Student: The target is a UPF0033 domain-containing protein from Desulfurivibrio, possibly just one domain of it: MSAAATPETIELDILGQVCPACLLVVLKEINQRRQEISDGQTRLLIRTDHRNATVTVTESARKMGYRVEVEKVDTYYQIVVDRH

The starting binder is a nanobody of 118 residues: QVQLQESGGGLVQAGGSLRLSCAASGSISSNNVMGWYRQAPGKEREFVAAISDDGMILYADSVKGRFTISRDNAKNTVYLQMNSLKPEDTAVYYCAVWLIGRPVEDYWGQGTQVTVSS

How does it sit on the target?

Tutor: All the structures and effects on binding here are predictions, not measurements. Numbering runs sequentially along each chain, without an antibody scheme.

The nanobody covers a target helix and the loop before it. From CDR1, N31 hydrogen bonds to the target's K28, E29 and Q32, while V33 lies against L24 and V25. CDR2 gathers S52, D53 and M56 around the target's K28. Framework residues Y37 and F47 meet the target's V18 to A21 stretch. In CDR3, W98 and I100 rest on the helix, and W98, V104 and D106 all hydrogen bond to the target's Q17.

Student: What's the likely effect of S to Q at position 52?

Tutor: Likely a loss in binding. The binder's S52, in CDR2, sits against the target's K28. With glutamine, the complex has no reliably predicted arrangement, so I can't describe new contacts. The longer side chain may not fit where serine does.

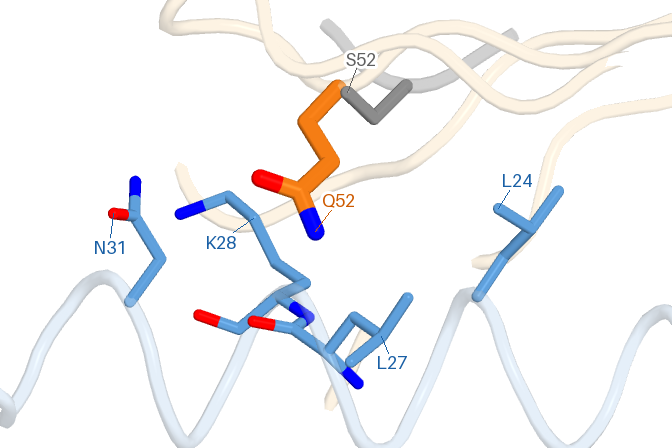
S to Q at binder position 52, with the old side chain in gray, the new one in orange, and the target's L24, L27, K28 and N31 in blue. Here and below, any dashes link polar atoms that lie close in one sampled model; the text counts only contacts that most of the models share.

Student: Does D to S at position 106 strengthen or weaken the complex?

Tutor: It is predicted to strengthen it greatly, and this becomes the best design so far. In CDR3, D106 both leans on the target's Q17 and hydrogen bonds to it. Serine keeps the bond, and the binder's W98 now lies against Q17 too, although Y37 loses its bond to the target's V18 backbone. Perhaps a small, neutral partner lets Q17 settle in without the cost of burying a charge.

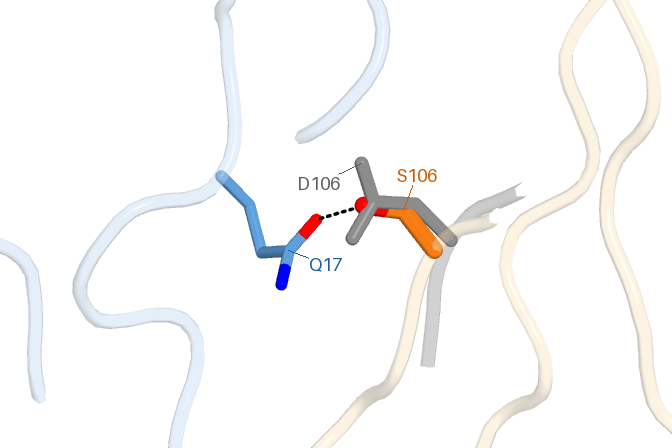
D to S at binder position 106, beside the target's Q17.

Student: Which way does D to R at position 53 shift affinity?

Tutor: Downward; predicted affinity drops sharply. D53, in CDR2, forms a salt bridge with the target's K28, whereas arginine only grazes that lysine. An attraction gives way to two neighboring positive charges, which probably explains the loss.

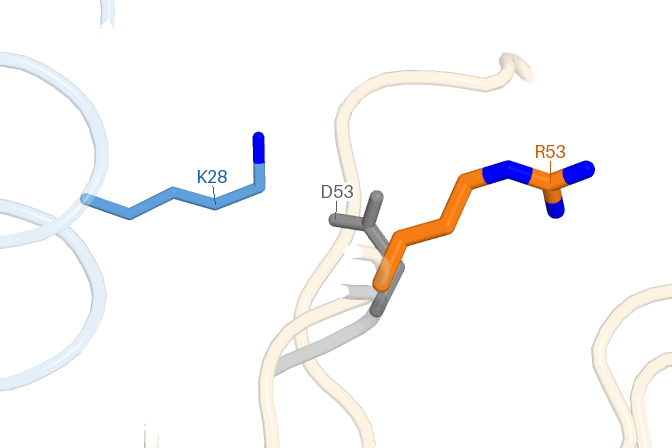
D to R at binder position 53, beside the target's K28.

Student: Is V to K at position 104 a gain-of-affinity edit?

Tutor: No, it greatly reduces predicted affinity. In the best design so far, this CDR3 valine nestles among the target's L12, I14, Q17 and V25, while its backbone hydrogen bonds to D13 and Q17. Lysine leaves the binder's placement uncertain. A long, charged side chain seems poorly suited to that largely hydrophobic spot.

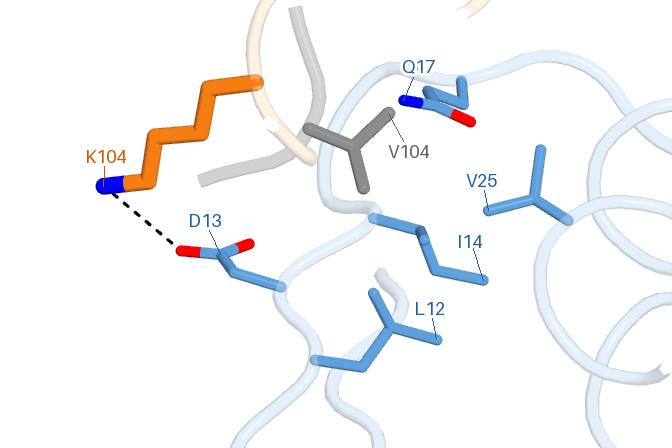
V to K at binder position 104, with the target's L12, D13, I14, Q17 and V25.

Student: Would P to R at position 103 hurt how the binder sticks?

Tutor: No, it is expected to help, and the edit is carried forward. P103, in CDR3, rests against the target's D13. Arginine keeps that contact and adds a salt bridge. Its binder neighbor R102 also gains a salt bridge to the target's E11 and a backbone-to-backbone hydrogen bond with D13. Positive charge and a less constrained backbone may both help the loop line up along this acidic strand.

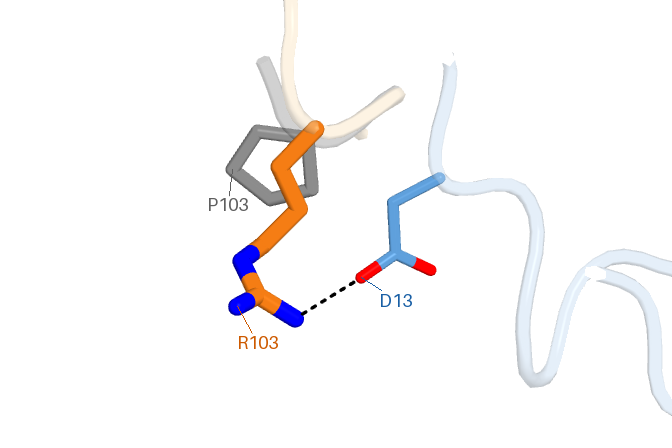
P to R at binder position 103, beside the target's D13.

Student: Is G to S at position 101 likely to hurt the interaction?

Tutor: No, the predicted interaction stays about the same, and glycine remains. Either residue at this CDR3 position only brushes the target's E11 and L12, so the hydroxyl apparently has little to gain or disturb.

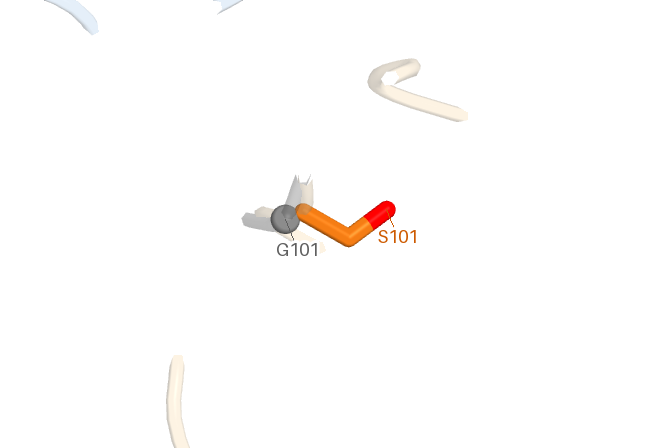
G to S at binder position 101, with no target residue close enough to be drawn.

Student: What's the likely effect of R to N at position 103?

Tutor: Binding likely weakens. Arginine lies along the target's D13 and pairs with its charge, while the shorter, neutral asparagine hardly reaches it. Losing that reach and attraction is a plausible cause, and arginine stays.

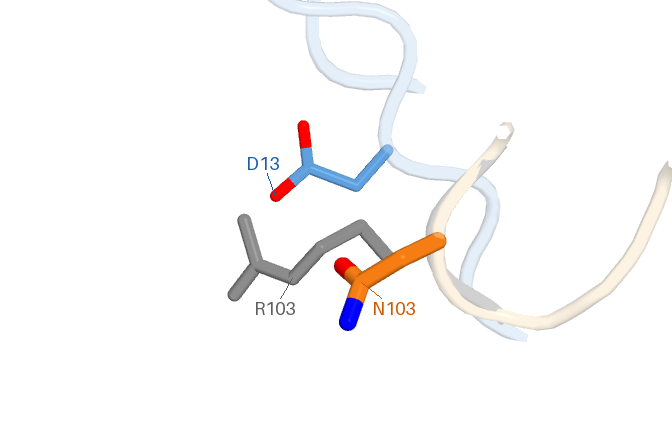
R to N at binder position 103, beside the target's D13.

Student: Does D to T at position 54 strengthen or weaken the complex?

Tutor: It strengthens the modelled complex, giving a new best design so far. D54, in CDR2, lies against the target's K28 without forming a salt bridge. Threonine makes only glancing contact with K28 and Q32, and the binder's V104 loses touch with the target's L12. These contacts don't explain the gain.

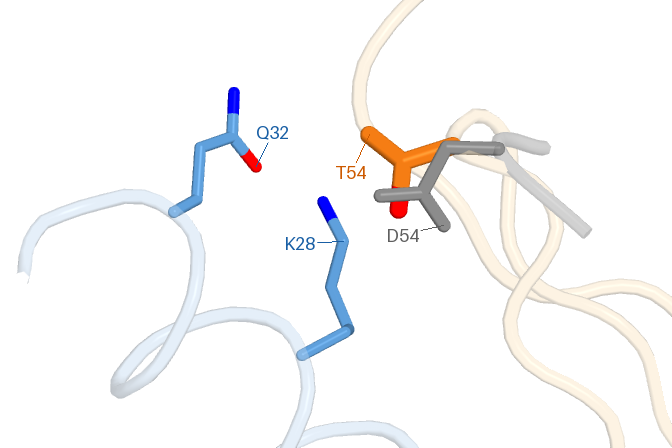
D to T at binder position 54, near the target's K28 and Q32.

Student: In which direction does R to Y at position 103 move affinity?

Tutor: Downward; affinity likely drops. In the best design so far, the binder's R103 still touches the target's D13, though the salt bridge no longer appears. Tyrosine touches D13 too, so the contacts alone don't separate them. A positive charge may still be useful near an acidic strand, even without a direct pairing.

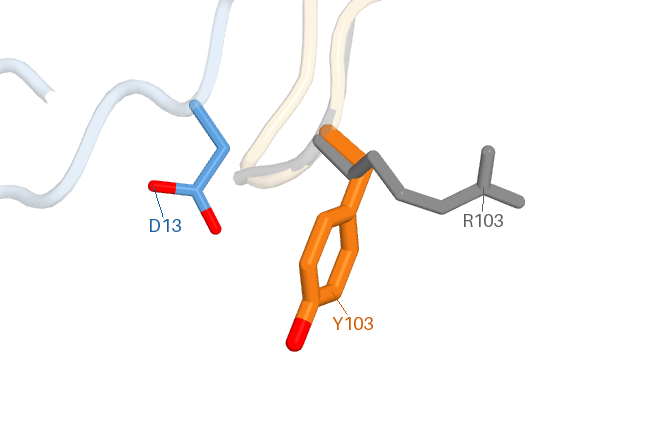
R to Y at binder position 103, beside the target's D13.

Student: Is R to P at position 103, restoring the starting residue, a gain-of-affinity edit?

Tutor: No, predicted affinity falls a long way. Proline still meets the target's D13, as the binder's V104 now does with added contact. But the binder's R102 loses its contact and salt bridge with the target's E11, and I100 comes away from K28. Besides removing a charge, proline probably constrains the loop in a way that displaces its neighbors.

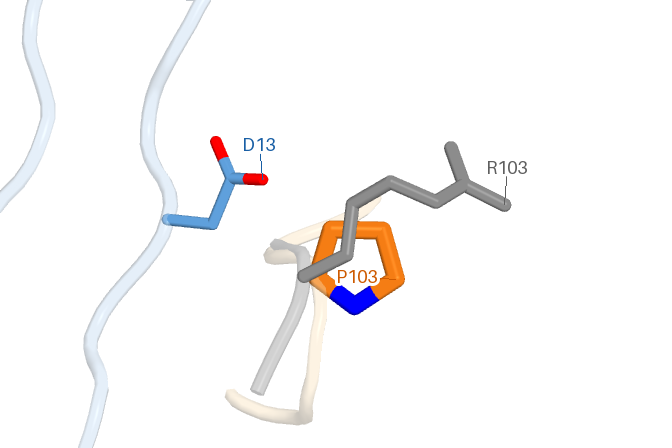
R to P at binder position 103, beside the target's D13.

Student: Would M to I at position 56 hurt how the binder sticks?

Tutor: Yes, it's predicted to hurt badly. M56, in CDR2, stretches across L24, L27 and K28 of the target helix. Isoleucine keeps L24 and K28 but misses L27. Elsewhere, the binder's I100 loses the target's K28, while V104 regains L12. Both side chains are hydrophobic, so methionine's longer, unbranched shape seems to be what counts.

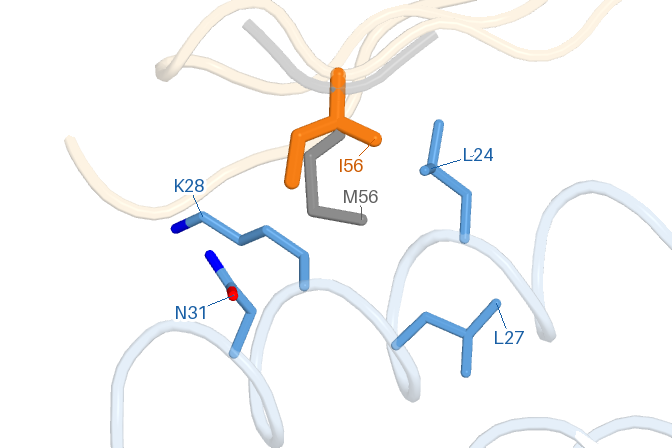
M to I at binder position 56, with the target's L24, L27, K28 and N31.

Student: Is D to E at position 53 likely to hurt the interaction?

Tutor: No, this variant is predicted to bind about as well, so aspartate is kept. Glutamate makes the same salt bridge with the target's K28. Set beside the arginine variant, this suggests that charge matters more here than exact length.

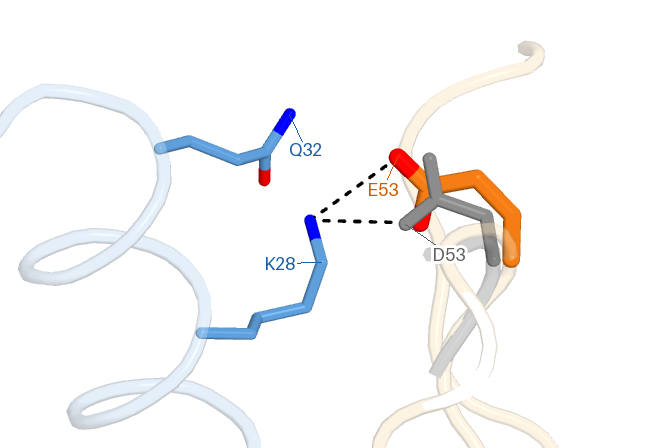
D to E at binder position 53, near the target's K28 and Q32.

Student: What's the likely effect of S to L at position 106?

Tutor: Likely a large loss in binding. Leucine can't make serine's hydrogen bond to the target's Q17 and leans on V18 instead. The binder's W98 also picks up V18, and V33 shifts from the target's L24 to K28. The added bulk seems to nudge the binder out of position, and the new hydrophobic contacts don't compensate.

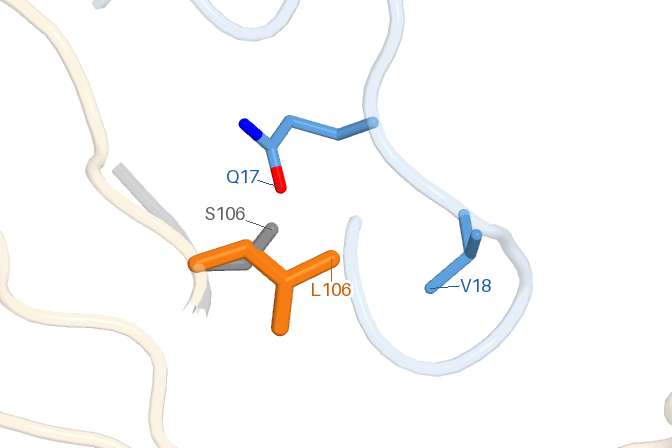
S to L at binder position 106, with the target's Q17 and V18.

Student: Does V to S at position 104 strengthen or weaken the complex?

Tutor: It is expected to weaken it severely. Valine now lies against the target's I14 and Q17, with its backbone still bonded to D13 and Q17. The serine variant has no dependable modelled fit. Serine has the same backbone groups, so I infer that valine's branched, nonpolar side chain is needed to seat this stretch.

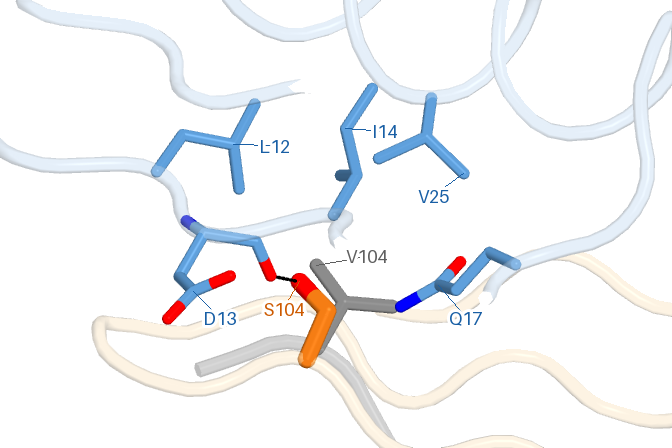
V to S at binder position 104, with the target's L12, D13, I14, Q17 and V25.

Student: Which way does S to Y at position 106 shift affinity?

Tutor: Steeply downward, by prediction. Serine hydrogen bonds to the target's Q17, while with tyrosine it is unclear how the binder would dock. Tyrosine also has a hydroxyl, but at the far end of a large ring. As with leucine, lack of room is a plausible problem.

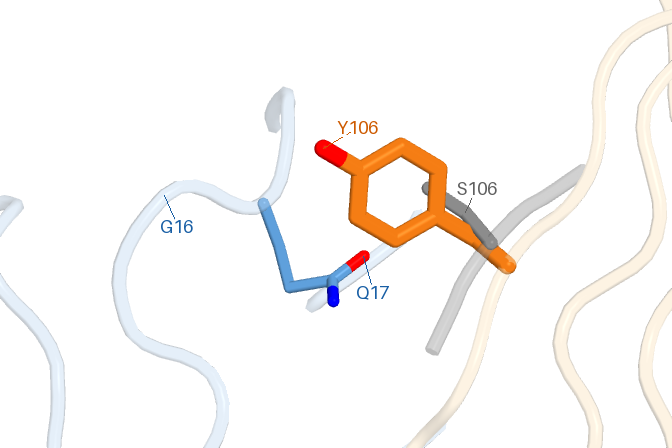
S to Y at binder position 106, with the target's G16 and Q17.

Student: Is I to R at position 100 a gain-of-affinity edit?

Tutor: No, it cuts predicted affinity heavily. I100, in CDR3, covers the target's V25, K28 and E29. Arginine instead forms a salt bridge with E29, touches L12 and hydrogen bonds to the E11 backbone, and the binder's R103 gains a bond to the target's L15 backbone. But the cover over V25 and K28 goes, along with the binder's N31 bond to E29 and R102 salt bridge to E11. The new polar contacts apparently can't repay what they displace.

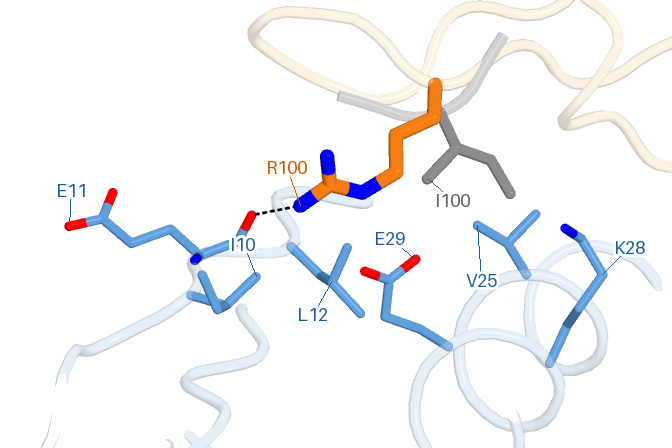
I to R at binder position 100, with the target's I10, E11, L12, V25, K28 and E29.

Student: Would V to Y at position 104 hurt how the binder sticks?

Tutor: Yes, it's predicted to hurt a great deal. Valine's fit against the target's I14 and Q17 gives way to a complex that can't be placed with any certainty. The ring is probably too big. With lysine and serine also faring poorly, this spot appears selective for both size and hydrophobicity.

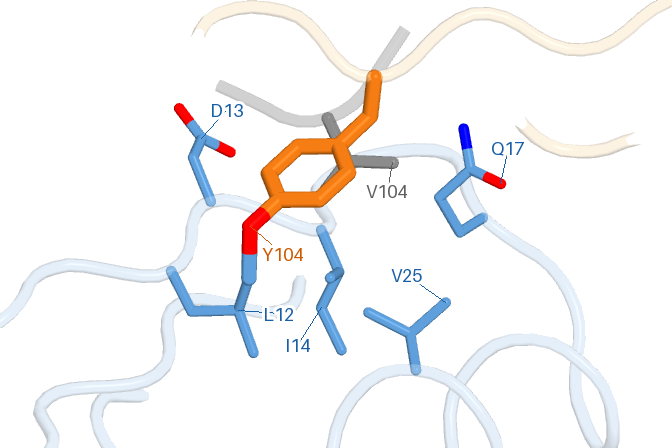
V to Y at binder position 104, with the target's L12, D13, I14, Q17 and V25.

Student: Which design is best overall?

Tutor: The one combining D to S at position 106, P to R at position 103 and D to T at position 54. It is predicted to bind far better than the start, with a confidently modelled interface. Its sequence is: QVQLQESGGGLVQAGGSLRLSCAASGSISSNNVMGWYRQAPGKEREFVAAISDTGMILYADSVKGRFTISRDNAKNTVYLQMNSLKPEDTAVYYCAVWLIGRRVESYWGQGTQVTVSS

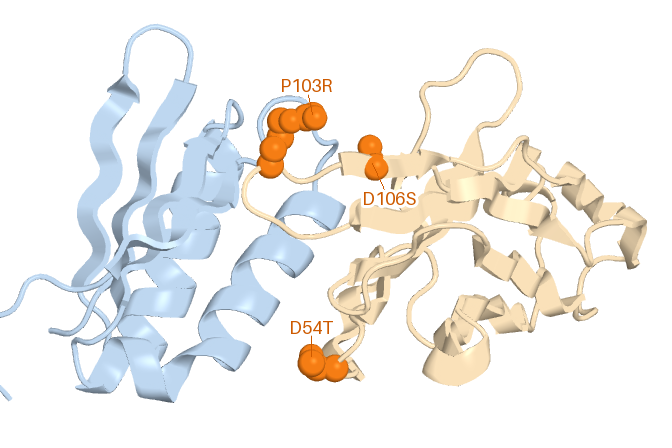
The whole final complex, with the target in pale blue, the binder in pale orange, and side chains that differ from the start as orange spheres.

Student: So what does this target want from a binder?

Tutor: Along the target helix, the predictions favor hydrophobic cover from the binder's M56 and I100, with a small serine at 52 and an acid at 53 facing the target's K28. Neighboring position 54 does better with threonine than aspartate, for unclear reasons. The binder's N31, V33, Y37, F47, L58, W98 and W108 complete this face and its adjoining loop contacts, though no variant tests them.

At the target's loop, they favor compact, nonpolar valine at binder position 104 against I14, and small, neutral serine at 106 bonding to Q17. Along the acidic strand, they favor arginine at 103 beside the target's D13, with the binder's R102 paired to E11.

They argue against positive charge at 53, bulk at 52, 104 or 106, a polar side chain at 104, proline at 103, shortening the reach of 56, and trading the hydrophobic cover at 100 for a salt bridge.